# Side-chain swaps in a minibinder against the arginine repressor

The target is a bacterial arginine repressor.

Target sequence: MKSKRQAEILRIIEEVDVETQDQLLAELKLRGVTSTQATISRDIKELHLVKELTSYGTYKYVVSGRRASLNFAGRLRTIFKEGVTSFDRAQNIVVIKTMPGLASAACAAIDGMEIGDLVGSLAGDDTALLIMRDTEKAEAFCDEIHKMLQ

Starting binder sequence: SPYDKLVVKEVTSSIDKDGNLILKVVLEDAEGKDFTSKAPVAKDGTEDAIFMLNLMLYIKLRGLGFSEDLVIATLAEAYAVELAAFEAFKKANQ

Folding the sequences together gives this model.
Amino acid sequence: MKSKRQAEILRIIEEVDVETQDQLLAELKLRGVTSTQATISRDIKELHLVKELTSYGTYKYVVSGRRASLNFAGRLRTIFKEGVTSFDRAQNIVVIKTMPGLASAACAAIDGMEIGDLVGSLAGDDTALLIMRDTEKAEAFCDEIHKMLQ
Amino acid sequence: SPYDKLVVKEVTSSIDKDGNLILKVVLEDAEGKDFTSKAPVAKDGTEDAIFMLNLMLYIKLRGLGFSEDLVIATLAEAYAVELAAFEAFKKANQ
Repeated sequence: MKSKRQAEILRIIEEVDVETQDQLLAELKLRGVTSTQATISRDIKELHLVKELTSYGTYKYVVSGRRASLNFAGRLRTIFKEGVTSFDRAQNIVVIKTMPGLASAACAAIDGMEIGDLVGSLAGDDTALLIMRDTEKAEAFCDEIHKMLQ
Repeated sequence: SPYDKLVVKEVTSSIDKDGNLILKVVLEDAEGKDFTSKAPVAKDGTEDAIFMLNLMLYIKLRGLGFSEDLVIATLAEAYAVELAAFEAFKKANQ
């Protein structure tokens, strides 16, 4: 069912991060396949290709329905970058600003942990406050958040 | 080292008194120490709450000393079960 061109498109998007149809055309040309924007647009629809935000903040084409099981790390970074708008600490208090509705999920998740670094937490709609045992623990937590952004 | 092994011990789901999906995750290290987390997902919630759950676990486990590869592989395994429970929950509430 898939054409030779479509098979090459699938190979390309697995090997190279392709953000635009022009980039896809250029990659096809490098591999000996000449096509048009109209043909590529139809192929994208037939192959169910969608753009996914990468962990680096750019988009790439992927096959719909495969991305979650193949790139969990990328999805985790993507949701972090989209879901956490800012973070900082005041002494032993970590403040995480989130997209609306996500702060309570963050607090519920961290409250369920049996590690003694966290005294307690409170969530509004878009703000989570984490009360850490001391400033050093709060700083370490923020350091891990910062590393995730890299 | 306790940071050489991390496995999914349990991923379960339940419905609370308000009708929210409750996801519970238990991970276990090489010394048998458990790391438990629970998160509610509202009836109108999205899968983003599941990723927030996993992000908090990731940050904590990394801060303890578990390697990125180990944490990511372990959480990816738990995520597959969490997502299946979430999708079943959404179907039941259509």

Every structure and binding effect described here is a computational prediction, not a measurement.

## The binder's two helices and third strand

The first variant puts L75F into the binder's second helix and, by the model, is less likely to bind. Binder Leu75 rests against target Phe72, whereas with Phe75 the binder cannot be placed reliably on the target. The larger, stiffer ring may crowd this spot, but there are no trustworthy new contacts to check. The starting design remains the template, meaning the best design so far, from which each variant is made.

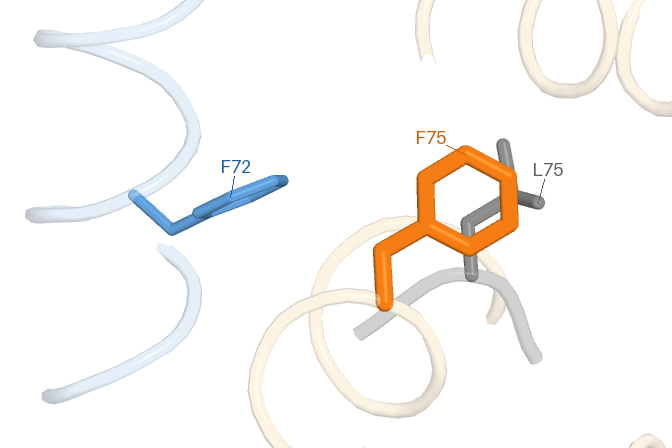
L75F beside target Phe72, with the old side chain in gray, the new one in orange and the target in blue. These views use one predicted model apiece and draw its polar contacts as dashes; a bond that most other predictions lack is treated as absent in the text.

M52A+N54V, in the first helix, gives a predicted loss. In the template, Met52 lies against target Leu102, Ala105 and Ala106, and binder Asn54 meets target Phe72. Alanine removes most of a long nonpolar side chain, while valine branches close to the backbone and tends to suit helices poorly. Either could be responsible, and the modelled complex is too uncertain to say more. Neither swap is kept.

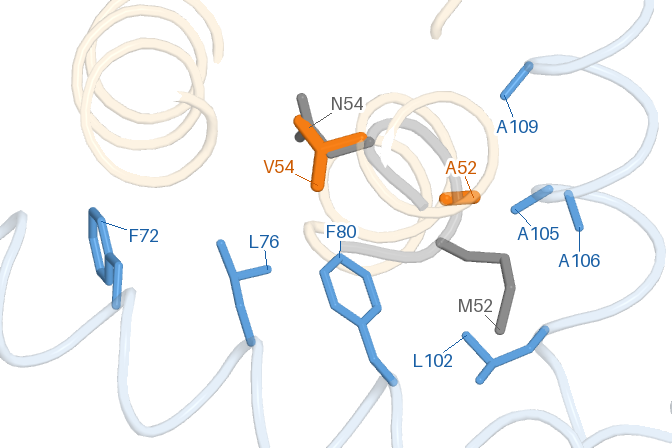
M52A+N54V, with target residues including Phe72, Leu102, Ala105 and Ala106.

With L53F, also in the first helix, the predicted effect is strongly positive. Binder Leu53 touches target Ala109, while Phe53 covers Ala108 as well. Alanines leave a low, nonpolar patch on a helix, which a broad ring probably covers better than leucine does. Nearby, binder Met52 gains contact with target Ile79, Gly83 and Val84, and binder Phe51 loses target Leu76, suggesting that the helix settles a little differently. This variant becomes the template.

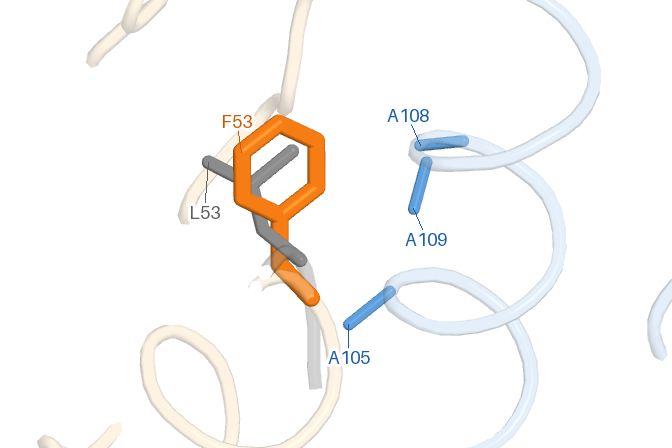
L53F near target Ala105, Ala108 and Ala109, with the old binder overlaid on the new pose.

I72Q, in the second helix, brings a large predicted loss. Binder Ile72 nestles against target Ser69, Phe72 and Ala73, but Gln72 only grazes them. A polar amide is probably a poor partner for the ring and methyl group on this surface, since it must shed water to lie against them. Isoleucine stays.

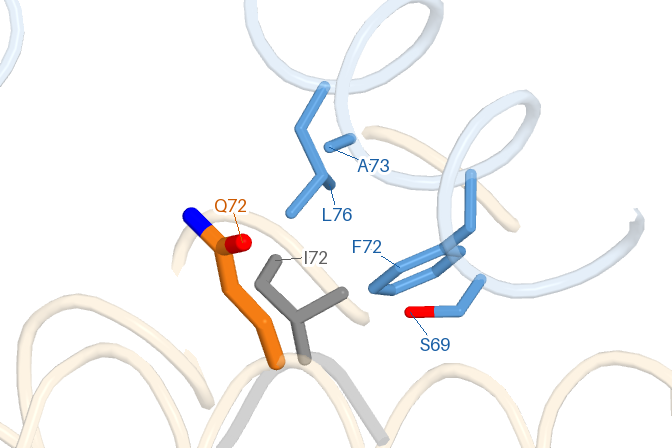
I72Q facing target Ser69, Phe72, Ala73 and Leu76.

Back in the first helix, I59L makes binding less likely in the model. Binder Ile59 contacts target Phe141, Glu144, Ile145 and Met148, and Leu59 keeps all but Met148. Binder Met52 also loses target Ile79, although binder Arg62 gains a salt bridge to target Glu144. Leucine and isoleucine are the same size, so the position of the branch seems to matter to the fit. The swap is dropped.

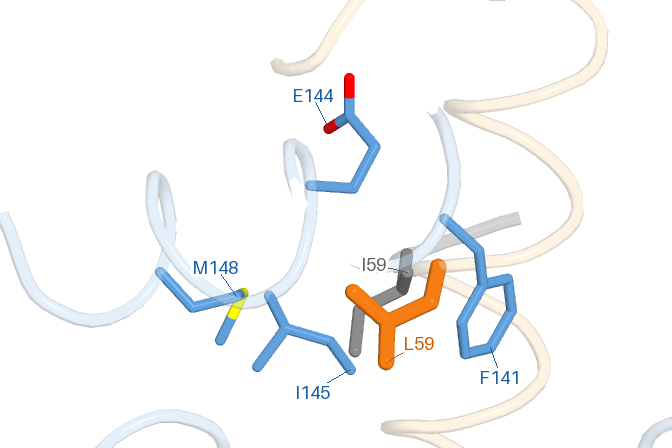
I59L among target Phe141, Glu144, Ile145 and Met148.

For F35M, in the binder's third strand, the predicted effect is negative. Binder Phe35 leans on target Met113, whereas Met35 finds no lasting partner. The strand's contacts shift: its Ser37 loses a hydrogen bond to the backbone of target Ala109, its Lys38 gains a backbone hydrogen bond with target Gly112, and its Ala39 and Pro40 meet target Ala109 and Ala108, respectively. Binder Met52 meanwhile loses target Ile79 and Gly83. A rigid ring may steady this region better than a flexible chain, and the template keeps Phe35.

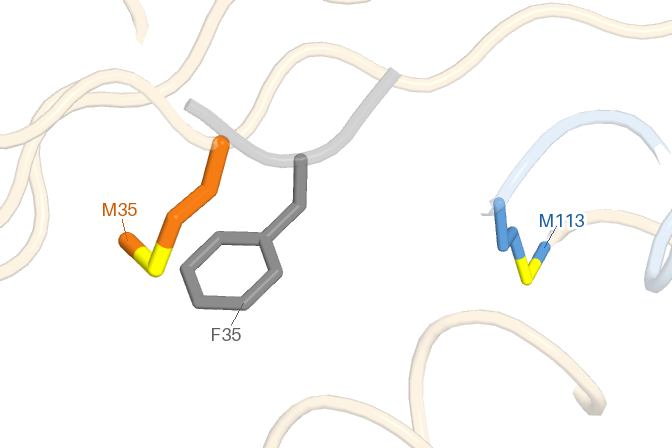
F35M next to target Met113.

## Along the first helix

G63Y, near the end of the binder's first helix, produces a large predicted gain. Lacking a side chain, Gly63 only brushes target Glu144. Tyr63 lies against target Asp117, Ala140 and Phe141 and forms a hydrogen bond to Asp117. Tyrosine appears well matched to this mixed site, offering a ring to the nonpolar residues and a hydroxyl to the acid. Elsewhere, binder Met52 reaches target Thr98 and binder Met56 reaches target Phe141, while binder Leu57 lets go of target Ala109. G63Y joins L53F in the template.

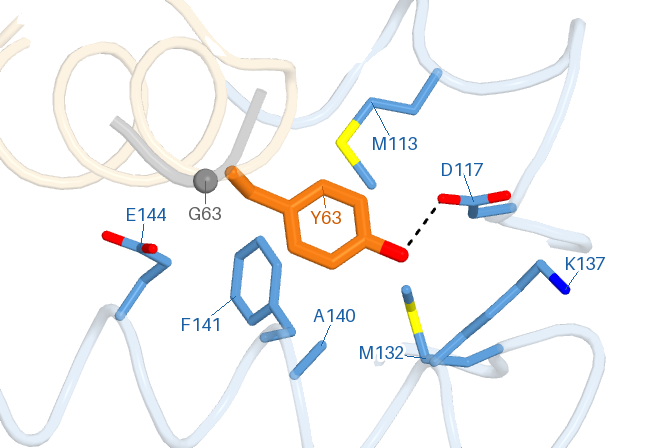
G63Y, with target residues including Asp117, Ala140, Phe141 and Glu144.

At the same position, Y63L leaves the design much less likely to bind, by the model. Leu63 still touches target Ala140 and Phe141, but both the packing and the hydrogen bond with target Asp117 disappear. Binder Met52 loses target Thr98, and binder Lys60 loses target Ile110. A new salt bridge between binder Arg62 and target Glu144 does not make up the difference. Nonpolar bulk alone seems insufficient here, so Tyr63 stays.

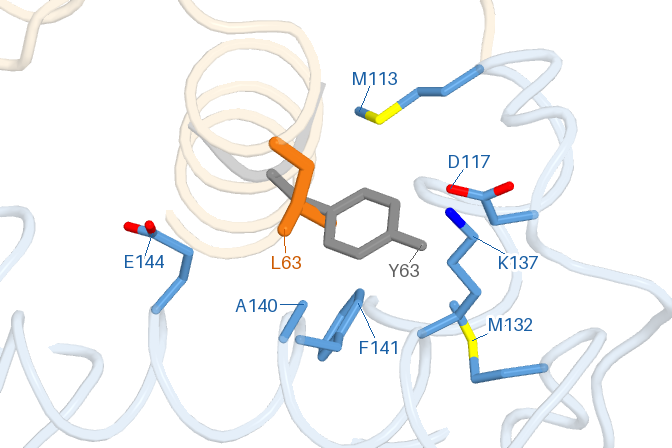
Y63L near target Asp117, Ala140, Phe141 and their neighbours.

The swap M52V has a strongly negative predicted effect. Binder Met52 extends among target Ile79, Gly83, Val84, Thr98, Leu102, Ala105 and Ala106. Val52 reaches only Leu102 and Ala106, and binder Leu55 loses target Ile79 too. Methionine's long, flexible chain can apparently follow a largely nonpolar pocket that the short valine leaves unfilled. The template is unchanged.

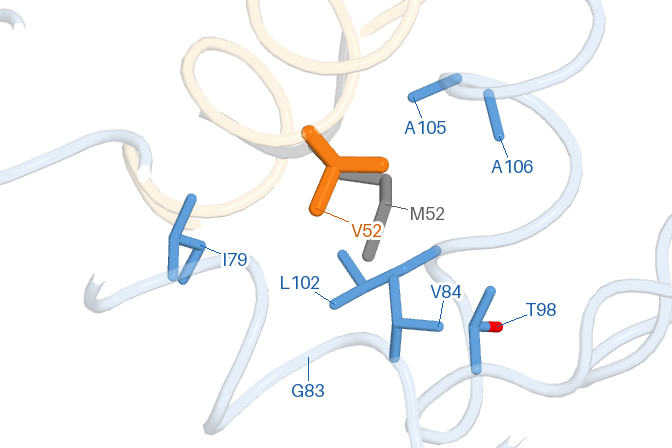
M52V among target Ile79, Gly83, Val84, Thr98, Leu102, Ala105 and Ala106.

E47Q, near the start of the helix, is about neutral in the prediction. Binder Glu47 makes only glancing contact with target Arg75 in this template, and so does Gln47. Although the glutamate forms a salt bridge with that arginine in the starting design, its charge appears to contribute little here. The swap is not carried forward.

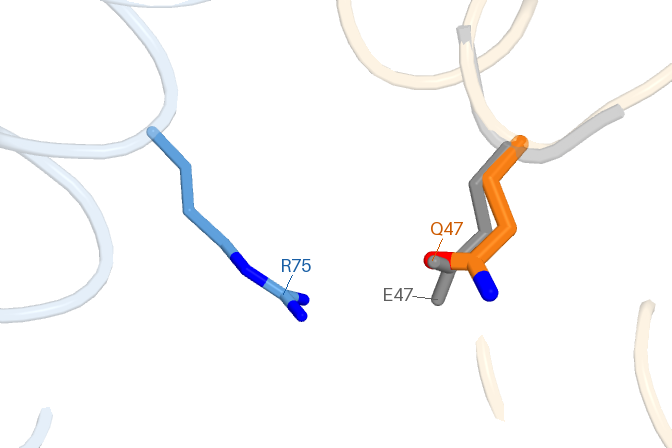
E47Q beside target Arg75.

## The second helix and the far end of the first

With I72M in the second helix, the model finds binding about as likely as before. Binder Ile72 contacts target Ser69, Phe72 and Ala73, and Met72 trades Ser69 for Leu76. Set beside the glutamine variant, this suggests that the position needs a sizeable nonpolar side chain but allows some freedom of shape. The template retains isoleucine.

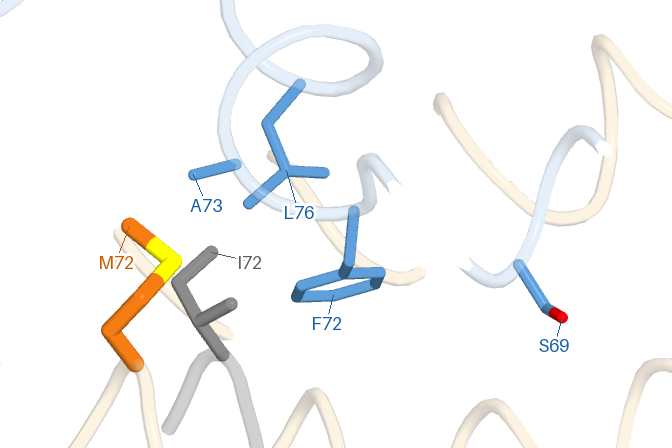
I72M facing target Ser69, Phe72, Ala73 and Leu76.

Y63I, in the first helix, comes out as a large predicted loss. Binder Ile63 touches target Phe141 and Glu144 but gives up tyrosine's contacts with Asp117 and Ala140. Binder Met52 loses target Thr98, and binder Met56 loses target Ile96. The salt bridge from binder Arg62 to target Glu144 appears again without rescuing the result. Like leucine, isoleucine lacks the reach and the hydroxyl to engage target Asp117, which may explain why neither can replace Tyr63.

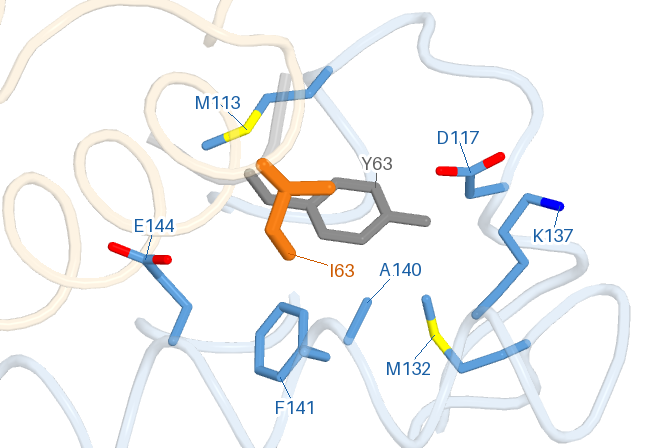
Y63I, with target residues including Asp117, Ala140, Phe141 and Glu144.

Y58V, in the same helix, leaves predicted binding essentially unchanged. Binder Tyr58 spans target Leu76 and Met148, while Val58 keeps only Met148. New contacts form elsewhere, with binder Phe35, Leu57 and Ile59 meeting target Glu114, Ala109 and Glu144, respectively. These may offset the missing ring, or the contact with Leu76 may simply matter little. Tyr58 remains in the template.

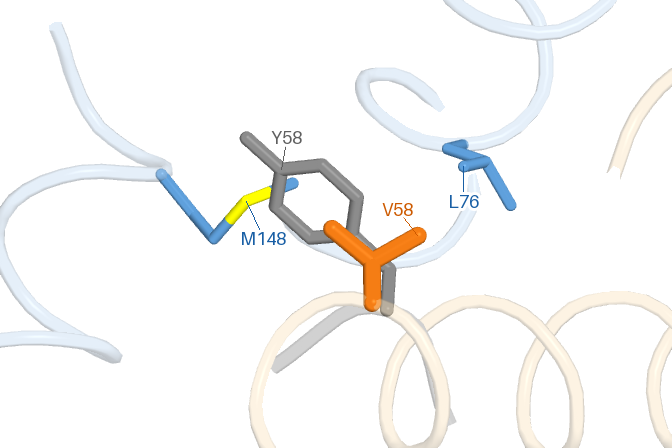
Y58V alongside target Leu76 and Met148.

In the second helix, A73S has a neutral predicted effect. Binder Ala73 and its serine replacement both just skim target Ser69. With so little contact, the added hydroxyl probably has nothing much to gain or disturb. The variant is set aside.

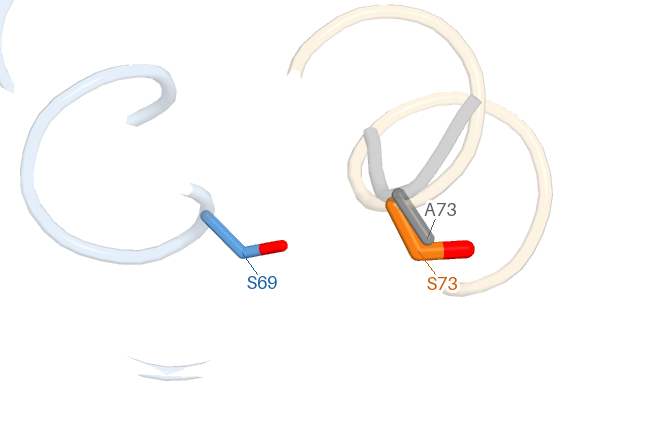
A73S near target Ser69.

S37I+Y63D changes the third strand and first helix together, and the model rates it far less likely to bind. Binder Ser37 lies at the fringe of target Ala108 and Ala109, while Ile37 makes fuller contact with target Ala109, Gly112 and Met113. Binder Asp63 touches target Glu144 but loses tyrosine's hydrogen bond and ring contacts, and it places a negative charge near both target Asp117 and Glu144. Repulsion and the missing tyrosine are plausible causes, although S37I is not tested alone and its share is unknown. Neither swap is kept.

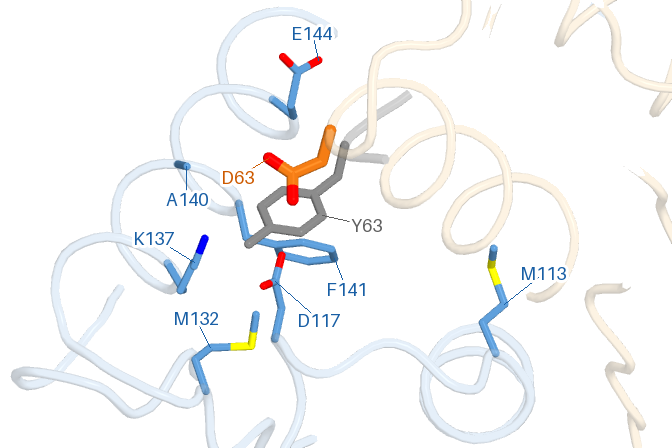
The Y63D swap, with target residues including Asp117, Phe141 and Glu144.

A73G yields neither a clear predicted gain nor a loss. Like alanine, binder Gly73 hardly engages target Ser69. Glycine often destabilizes a helix, but no such cost is evident here. Together with the serine variant, this suggests that the position is indifferent among small residues. Alanine stays.

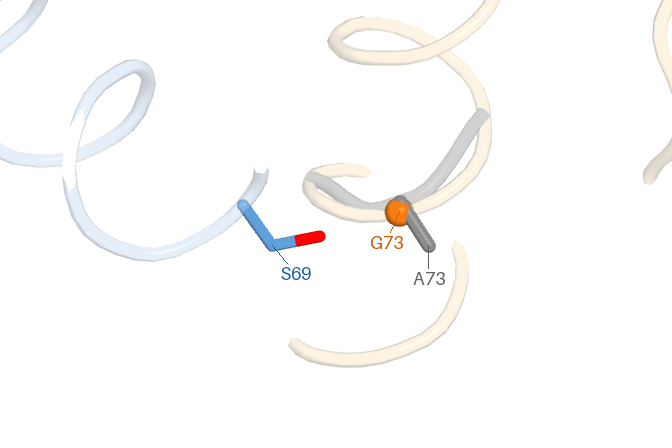
A73G near target Ser69.

## Around target Phe72 and Ile79

For D48V+A76W, with a swap in each helix, the predicted effect is negative. Binder Asp48 rests on target Ile79, while Val48 contacts target Leu102 instead. Binder Ala76 touches target Phe72, and Trp76 spreads onto Ala68 and Ser69 as well. Binder Met52 loses target Thr98. The contacts do not clearly explain the result or single out either swap, but they show that covering more target surface need not improve a prediction. The template stands.

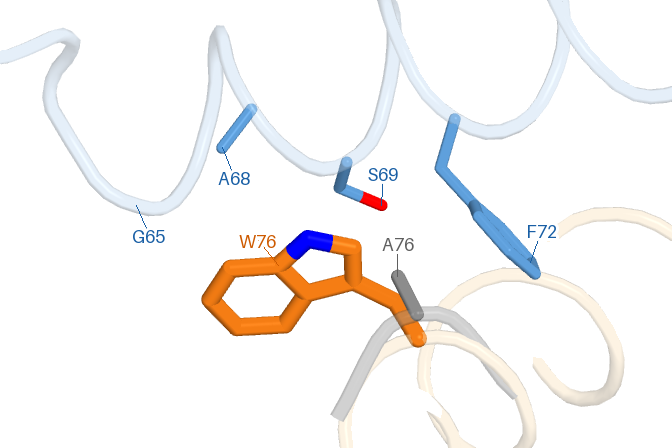
The A76W swap beside target Gly65, Ala68, Ser69 and Phe72.

A39L+F51L, in the third strand and first helix, makes the design more likely to bind, by the model. Binder Ala39 scarcely reaches target Ala108, whereas Leu39 settles against target Ala105. Binder Phe51 contacts target Phe72, Arg75 and Ile79, and the smaller Leu51 keeps only Ile79. Binder Leu57 also regains target Ala109. Leu39 may extend the nonpolar cover of the target's alanine patch, and Leu51 may give the helix room to settle, but their contributions cannot be separated. Both swaps are carried forward.

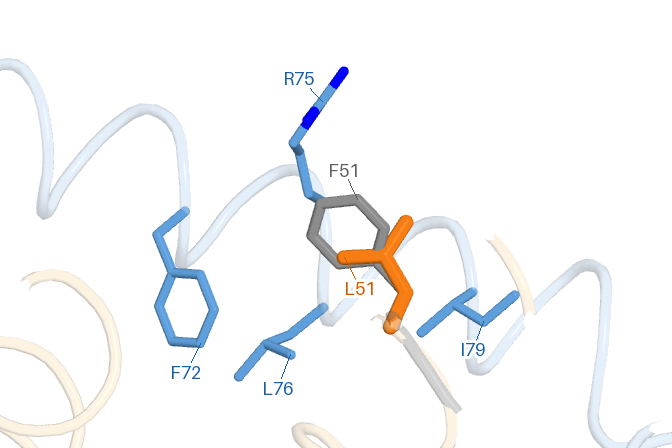
The F51L swap near target Phe72, Arg75, Leu76 and Ile79.

## The whole interface

The best design overall carries A39L+F51L+L53F+G63Y. It shows a large predicted gain over the start, and its interface is modelled with confidence.

Final binder sequence: SPYDKLVVKEVTSSIDKDGNLILKVVLEDAEGKDFTSKLPVAKDGTEDAILMFNLMLYIKLRYLGFSEDLVIATLAEAYAVELAAFEAFKKANQ

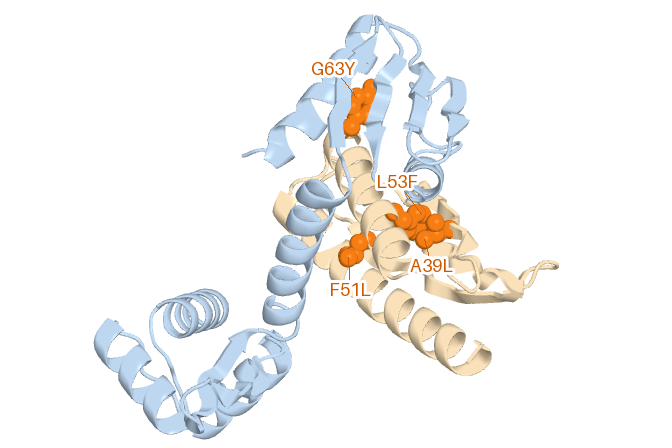
The whole final complex, with the target in pale blue, the binder in pale orange and the side chains changed by A39L+F51L+L53F+G63Y as orange spheres.

The predictions favor a binder whose first helix carries most of the interface with well-fitted, mainly nonpolar side chains. Position 52 does best with a long, flexible methionine reaching toward target Val84 and Thr98. Position 53 benefits from an aromatic ring over target Ala108 and Ala109, and position 59 prefers isoleucine to leucine against target Phe141 and Ile145. At position 63, tyrosine is favored, combining contact with target Ala140 and Phe141 with a hydrogen bond to target Asp117.

Around this core, the model favors isoleucine or methionine at binder position 72 and leucine at 75, both against target Phe72, along with phenylalanine at binder position 35 and leucines at 39 and 51 as a pair. Binder positions 47, 58 and 73 tolerate the swaps tried.

The predictions argue against shortening binder Met52, replacing Tyr63 with an aliphatic residue, putting a polar amide at 72 or enlarging Leu75 to a ring. With less certainty, since the evidence comes from paired swaps, they also discourage an acidic side chain beside target Asp117 and Glu144, and valine at binder position 48 combined with tryptophan at 76.